# Tuning a minibinder against a bacterial DUF5615 family PIN-like protein

The target is a bacterial DUF5615 family PIN-like protein: MGEPIRFYFDHHVPAAVADGLRRRGIDVLTSTEAGRSRARDLDLVRLSRDEGRVIVTFDEDFLVLAGEVEDHAGIVYCPATKYGIGQLIHALFLVHGVLDVVDMRNHVEFL

The starting minibinder is: MSLEERLERIIKIIRKAADNKEFADRMISVVEAVFEDILNDPDDDDDDDEDNDIIIMELLEKFVKKRIERWKKREQQ

The predicted pose of the binder on its target:
Amino acid sequence: MGEPIRFYFDHHVPAAVADGLRRRGIDVLTSTEAGRSRARDLDLVRLSRDEGRVIVTFDEDFLVLAGEVEDHAGIVYCPATKYGIGQLIHALFLVHGVLDVVDMRNHVEFL
Amino acid sequence: MSLEERLERIIKIIRKAADNKEFADRMISVVEAVFEDILNDPDDDDDDDEDNDIIIMELLEKFVKKRIERWKKREQQ
């Protein structure tokens, strides 16, 4: 197994999801905690790439950006209404357990 | 199908698809750890646990298949 995924949450993702993953030992940084809640989506893709973090987002605009940038560290996309908080925690726990940094490089995982 | 039957199916997929015993054993260990977390989650706050758990097990199967495929590409076996 390769290097474990570290997540970067878009500001729309509930803080409770970050808390649940952190209780499970998973490294999560939120855009609010990073002081980037007002940053443009492209800036977030580039910053997350440079930090080696996989973006978790409800925003389809990141899918467009993933197709336009030369390189990104990975994106997990989920429709905002598809999962409740507990379901999303478990889905991201599964992503972390099954996929690694190499799997996610330049990849979009649809939940 | 029960959650345990779904787990057994995923393990069978890994064993059939992986020619490398070390990789298969590692992947099965990860799958079992994830499964135990699903069953024992104190943070799980829902009224319909079976439907939630089934959805998560289907996602697990999907991700396992993707992981096996990428492993095969790296080994070029």
């Amino acid at each position: 197994m390769g290097e474990p995924i570290r997540f970067y949450f878009d500001h729309h993702v509930p803080a409770a999801v970050a808390d649940g993953l952190r209780r499970r030992g998973i490294d999560v940084l939120t855009s609010t905690e990073a002081g980037r809640s007002r940053a443009r989506d492209l800036d977030l893709v580039r910053l997350s790439r440079d930090e080696g973090r996989v973006i978790v987002t409800f925003d389809e605009d990141f899918l467009v950006l993933a197709g336009e940038v030369e390189d990104h560290a990975g994106i997990v996309y989920c429709p905002a209404t598809k999962y409740g908080i507990g379901q999303l925690i478990h889905a991201l726990f599964l992503v972390h357990g099954v996929l690694d940094v190499v799997d996610m490089r330049n990849h979009v995982e649809f939940l | 199908m029960s959650l345990e039957e779904r787990l057994e199916r995923i393990i069978k997929i890994i064993r059939k698809a992986a020619d490398n015993k070390e990789f298969a054993d590692r992947m099965i260990s990860v799958v079992e750890a994830v499964f135990e977390d699903i069953l024992n989650d104190p943070d799980d706050d829902d009224d319909d646990d079976e439907d939630n758990d089934i959805i998560i097990m289907e996602l697990l199967e999907k991700f396992v298949k993707k992981r096996i495929e990428r492993w095969k590409k790296r080994e070029q076996q």

All structures here are predictions, and each mutation's effect is inferred from a model's assessment of the interface rather than measured.

## 1. What does V34Y + V64M + R70Y do to the binder?

Result: Predicted binding is much weaker, so the starting design remains the parent sequence. Before mutation, binder Val34 rests against target Phe93 and Leu94, Val64 grazes target Val98, and Arg70 hydrogen-bonds to the target's Asp103 backbone. The model cannot place the mutant reliably, so crowding by the larger side chains is only a guess.

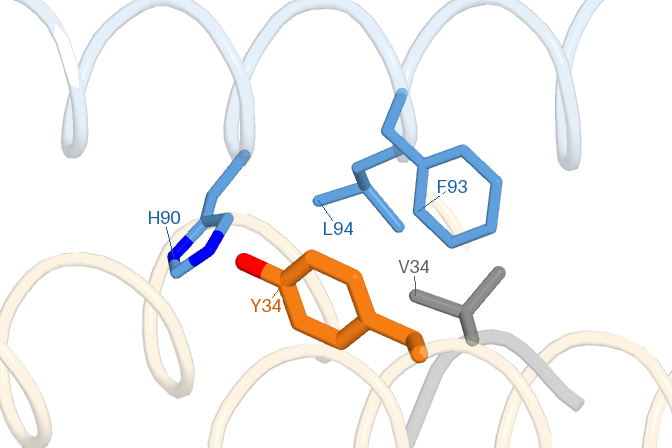
V34Y near target His90, Phe93 and Leu94, with the old side chain gray, the new one orange and target residues blue. In every panel, a dashed line is a polar contact in that particular model; only those that persist from model to model count as bonds in the text.

## 2. How does D37W + D41E fare?

Result: Predicted binding is about the same, and the parent sequence stays. Binder positions 37, 41 and 43 lose their salt bridges to target arginines, while Trp37 spreads over the target's Arg24, Ile89, His90 and Phe93. The added packing may offset the lost charge pairing.

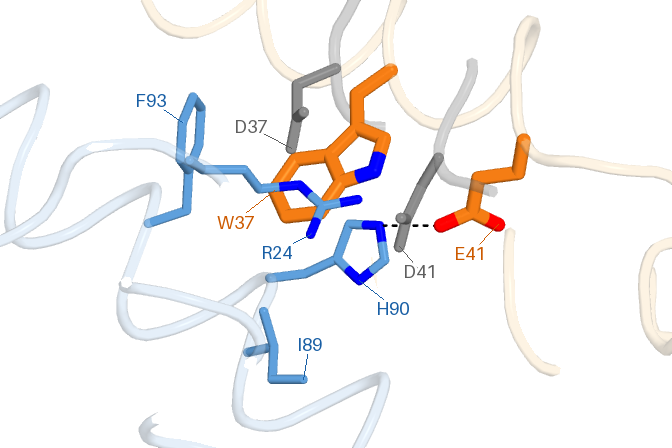
D37W + D41E beside target Arg24, Ile89, His90 and Phe93.

## 3. What happens with V30Q + N52Y + R67V?

Result: The predicted effect is roughly neutral, so nothing is kept. Binder Val67 still touches target Val98 but cannot form arginine's salt bridges to Asp100 and Asp103. New hydrogen bonds may compensate, from binder Gln30 to the target's Gly97 backbone and from binder Tyr52 to target His90.

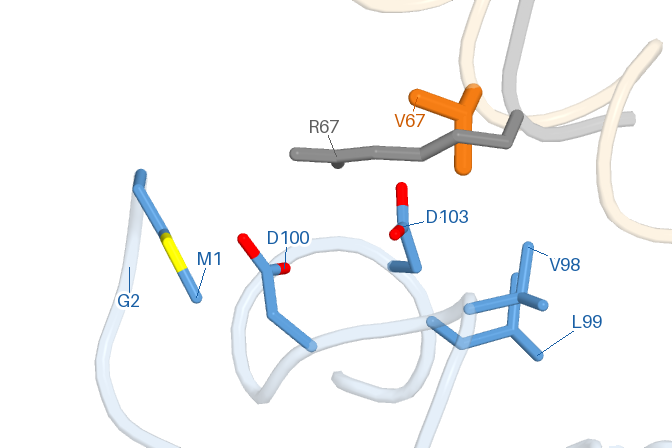
R67V near target Val98, Leu99, Asp100 and Asp103.

## 4. Does I56T + F63M change anything?

Result: By the model, this design is about as likely to bind, and the parent sequence stands. Binder Thr56 loses target Leu94, while Met63 keeps only target Leu94 and Val95 from phenylalanine's wider reach. Gains elsewhere, such as binder Met27 meeting target Val98, may balance this.

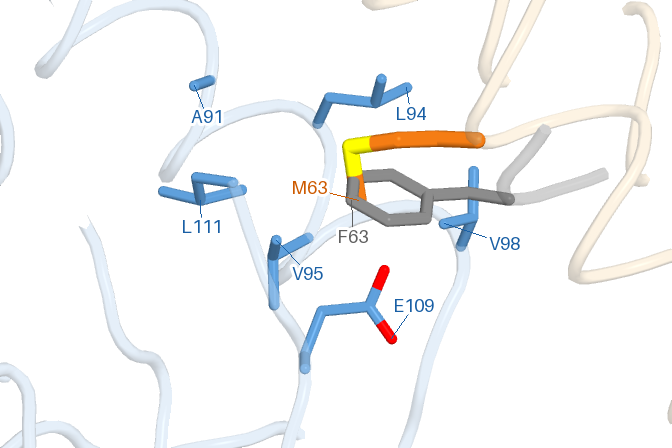
F63M among target Leu94, Val95, Val98, Glu109 and Leu111.

## 5. What comes of L59A + R70K?

Result: The pair is predicted to weaken binding and is dropped. Binder Ala59 no longer reaches target Tyr83. Lys70 preserves the hydrogen bond to the target's Asp103 backbone but loses the packing there. Either shorter side chain could be responsible.

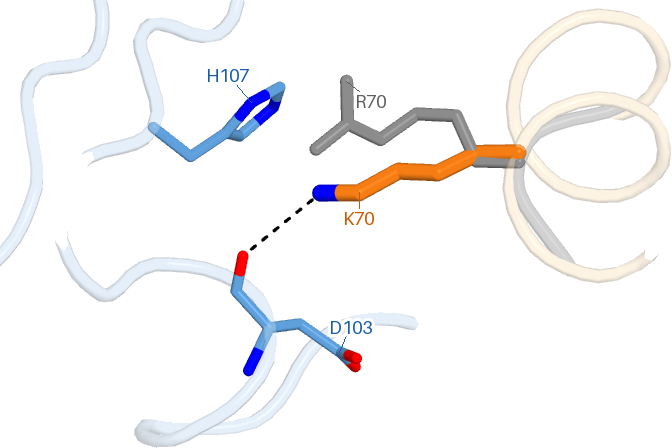
R70K beside target Asp103 and His107.

## 6. What is the effect of L60M + F63W?

Result: Predicted binding is much stronger, and this becomes the parent sequence. Binder Met60 touches target Leu94, as leucine did. Trp63 stays on the target's hydrophobic Leu94, Val95 and Val98, trades Leu111 for Leu99, and adds a hydrogen bond to target Glu109. Tryptophan's broad ring and NH donor plausibly suit a greasy patch with an acidic edge, though neither mutation is tested alone.

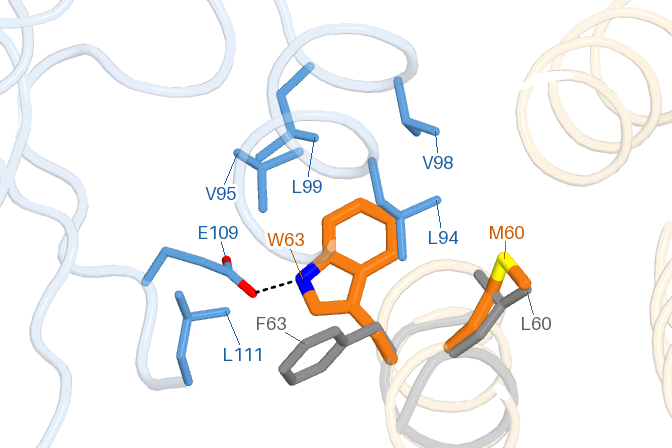
L60M + F63W with target Leu94, Val95, Val98, Leu99 and Glu109.

## 7. How does D43Y + I56V + R67K compare?

Result: The predicted effect is strongly negative, and the design is set aside. Tyr43 removes the binder loop's salt bridges to target Arg23 and Arg24, and Val56 loses target Gln87. Binder position 67 leaves target Leu99 and Glu109 for Met1, Asp100 and Asp103. The binder also shifts, making blame hard to assign.

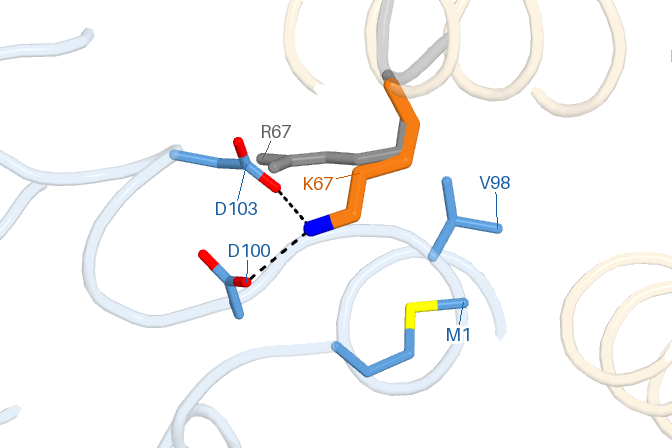
R67K near target Met1, Val98, Asp100 and Asp103.

## 8. What about V34A + R67K?

Result: This design is far less likely to bind, by the model, and is discarded. Binder Ala34 keeps target Phe93 but loses His90 and Leu94. Lys67 again pairs with target Asp100 and Asp103 as the binder moves. Thinner hydrophobic packing may hurt, but so may the lysine.

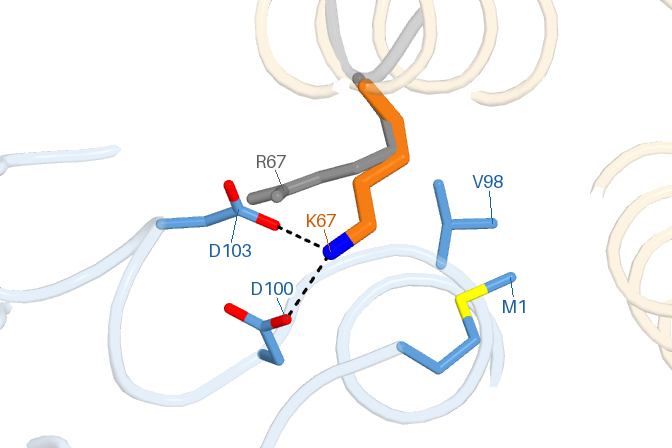
R67K with target Met1, Val98, Asp100 and Asp103.

## 9. Where does M27Y + D37F lead?

Result: Predicted binding is far weaker, so the parent sequence holds. Binder Tyr27 only skims the target. Phe37 covers target Arg24, Ile89, His90 and Phe93 without aspartate's salt bridge or hydrogen bond, and the binder repositions. Tryptophan was tolerated here in design 2, so the accompanying mutation or the different parent sequence may matter.

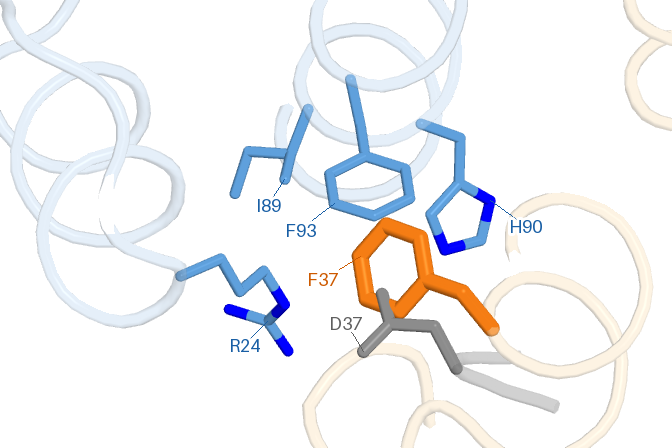
D37F beside target Arg24, Ile89, His90 and Phe93.

## 10. What does R26E + V30I do?

Result: These mutations are predicted to weaken binding greatly and are not kept. Binder position 26 still touches target Met1. Ile30 retains target Gly97 but loses Leu94 and Val98 as the binder shifts. Helices can approach closely at a glycine, so even one extra carbon may disturb the fit.

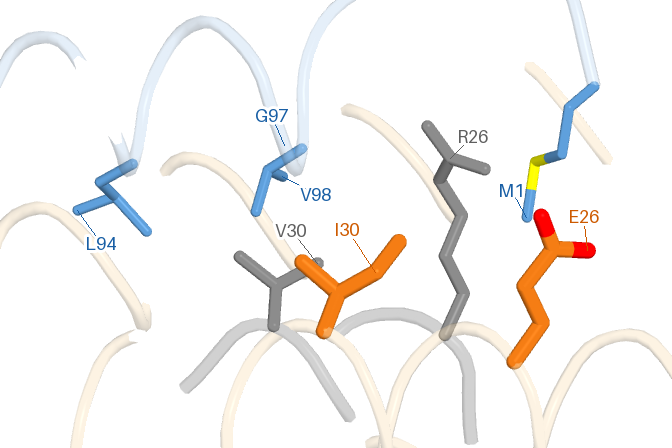
R26E + V30I near target Met1, Leu94, Gly97 and Val98.

## 11. How does R26N + M60S + R67D turn out?

Result: The predicted effect is strongly negative, leaving the parent sequence in place. No reliable structure of the complex emerges. Plausibly, binder Ser60 is too small and polar for target Leu94, and Asp67 repels target Glu109, which arginine had paired with.

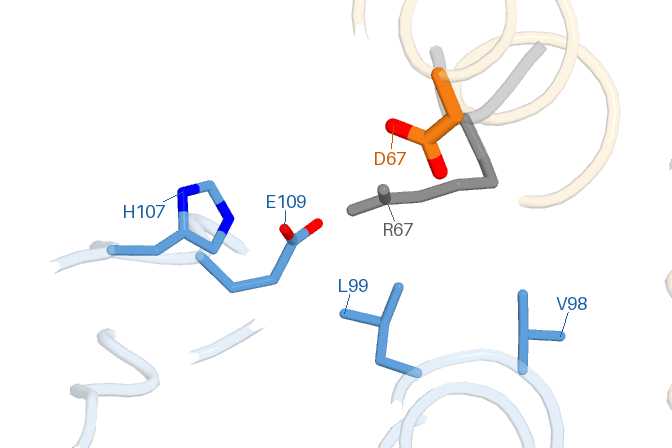
R67D overlaid on the parent sequence's pose, near target Val98, Leu99, His107 and Glu109.

## 12. What follows from D37K + R67Y?

Result: The model finds binding much less likely, and neither mutation stays. Binder Tyr67 gains broad hydrophobic contact and swaps a salt bridge with target Glu109 for a hydrogen bond. Lys37 loses aspartate's polar links to target Arg24 and His90 and puts a positive charge against that arginine, which may outweigh the added packing.

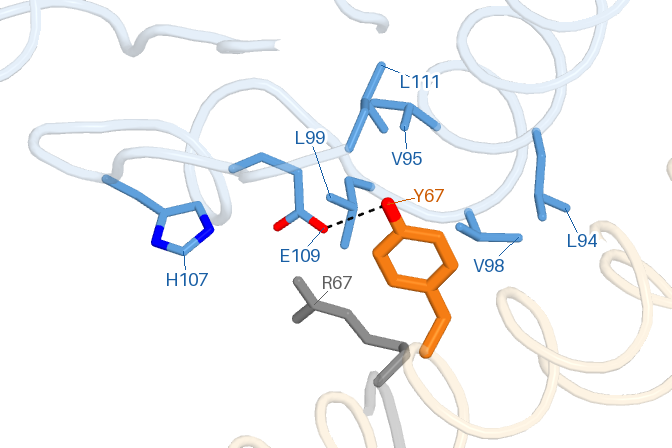
R67Y among target Leu94, Val95, Val98, Leu99 and Glu109.

## 13. Does R26M + L59I make a difference?

Result: Predicted binding is essentially unchanged, so the parent sequence remains. Binder position 26 moves from target Met1 to Val98, while Ile59 keeps target Tyr83 and exchanges Ala91 for Gln87. A similarly sized hydrophobic side chain seems acceptable at 59.

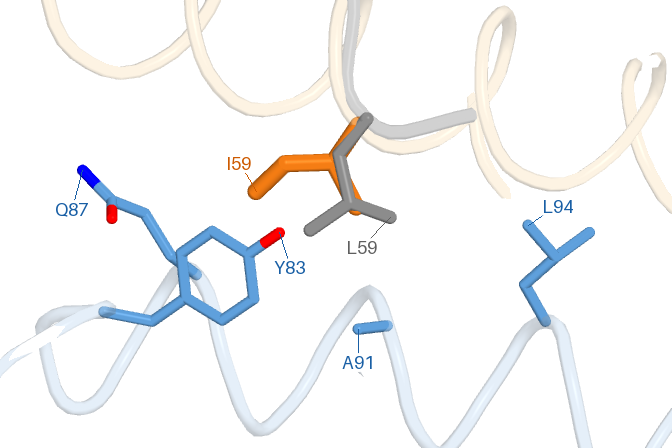
L59I beside target Tyr83, Gln87, Ala91 and Leu94.

## 14. What happens with V31F + D37K?

Result: Predicted binding is much weaker, and the pair is dropped. The model settles on no trustworthy arrangement. Binder Lys37 may again repel target Arg24, though phenylalanine could also crowd the spot where binder Val31 just brushed target Leu94.

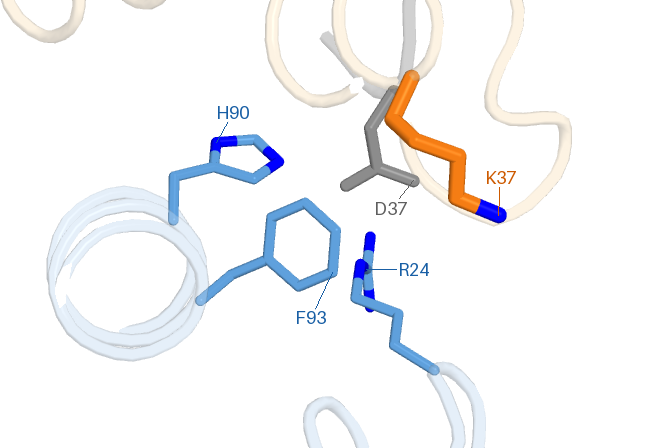
D37K near target Arg24, His90 and Phe93.

## 15. How does R26M + V30I fare?

Result: The predicted effect is large and negative, so the design is discarded. Binder Met26 makes no lasting target contact, and Ile30 again keeps only target Gly97. Since R26M was tolerated in design 13 and V30I also appears in design 10, isoleucine is the likelier cause.

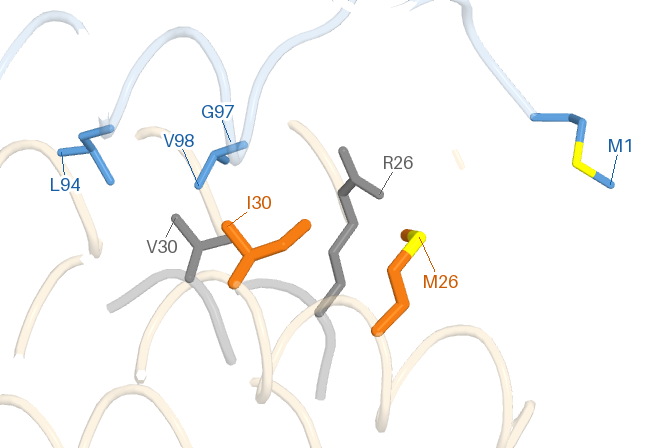
R26M + V30I with target Met1, Leu94, Gly97 and Val98.

## 16. What comes of M27L + V31I + D37S?

Result: The combination is predicted to strengthen binding and becomes the parent sequence. Binder Leu27 settles against target Val98, which methionine only grazed, while Ile31 remains marginal. Ser37 gives up a salt bridge but hydrogen-bonds to target Arg24 and His90 and still touches Phe93. Closer packing and a compact polar group may both contribute.

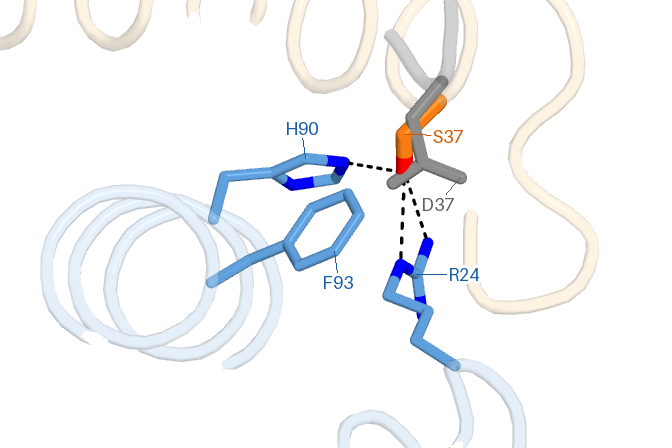
D37S beside target Arg24, His90 and Phe93.

## 17. What is the effect of D43Y + R70L?

Result: By the model, binding is far less likely, and the parent sequence stays. Binder Tyr43 trades a salt bridge with target Arg23 for contact with Ile85. Leu70 cannot make arginine's hydrogen bonds to target Asp103 and His107 or its salt bridge to Glu109. Either loss of polar contacts could explain the drop.

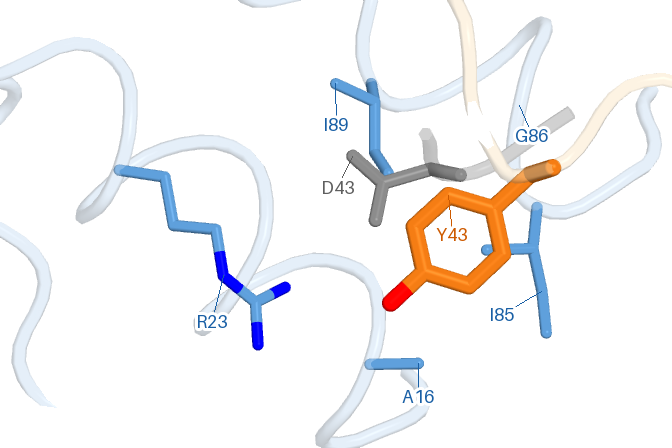
D43Y near target Arg23, Ile85, Gly86 and Ile89.

## 18. How does D53N + K62R + W63L compare?

Result: Predicted binding is weaker, so these mutations are not kept. Binder position 53 still has no stable target contact, and Arg62 gains a hydrogen bond to the target's Phe110 backbone. Leu63 touches the same residues as tryptophan but lacks its hydrogen bond to target Glu109. That loss, along with reduced packing by binder Val30 and Val34, may account for the decline.

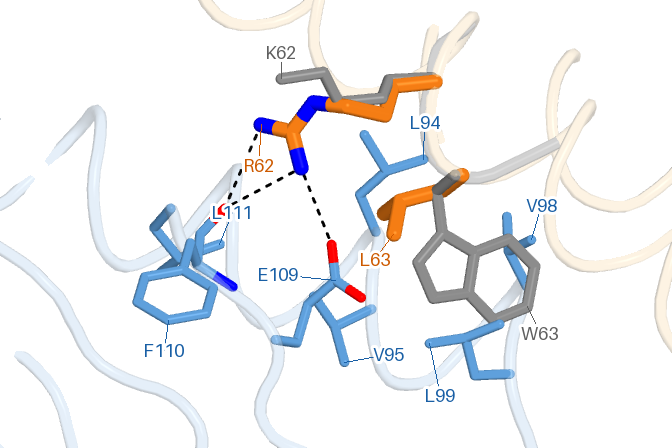
K62R + W63L with target Leu94, Val95, Val98, Leu99, Glu109 and Phe110.

## What does this target want from a binder?

The best is design 16, which carries M27L + V31I + D37S + L60M + F63W and has far stronger predicted binding than the start.

Its sequence is: MSLEERLERIIKIIRKAADNKEFADRLISVIEAVFESILNDPDDDDDDDEDNDIIIMELMEKWVKKRIERWKKREQQ

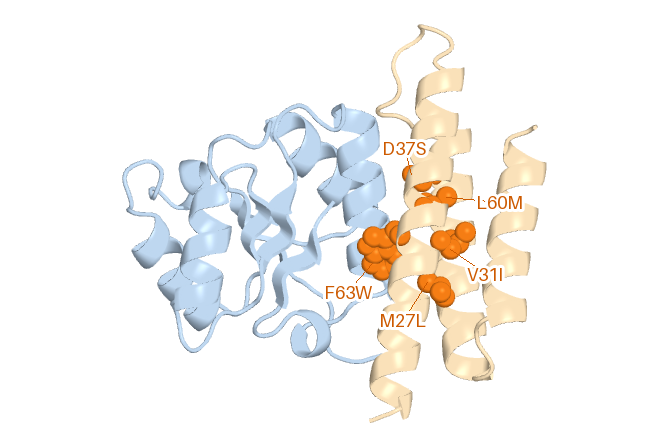
The final complex, with the target pale blue, the binder pale orange and side chains that differ from the start as orange spheres.

The predictions favor a hydrophobic center, built from the binder's second and third helices, over target Phe93 to Leu99. That means valines at binder positions 30 and 34, medium-sized nonpolar side chains at 27, 56, 59 and 60, and tryptophan at 63, where it can also hydrogen-bond to target Glu109.

At the edges, they favor polar partners. A small hydrogen-bonding residue at binder position 37 meets target Arg24 and His90, while the binder's Asp41 and Asp43 pair with target Arg24 and Arg23. At the other end, binder Lys66, Arg67, Arg70 and Arg74 face the target's acidic Asp103 and Glu109.

Because mutations always come in groups, each warning is an inference. The predictions repeatedly disfavor binders with Ile30, Lys37, Tyr43, Lys67 or a replacement for Arg70. They also argue against enlarging or shrinking Val34, and against very small side chains at 59 and 60.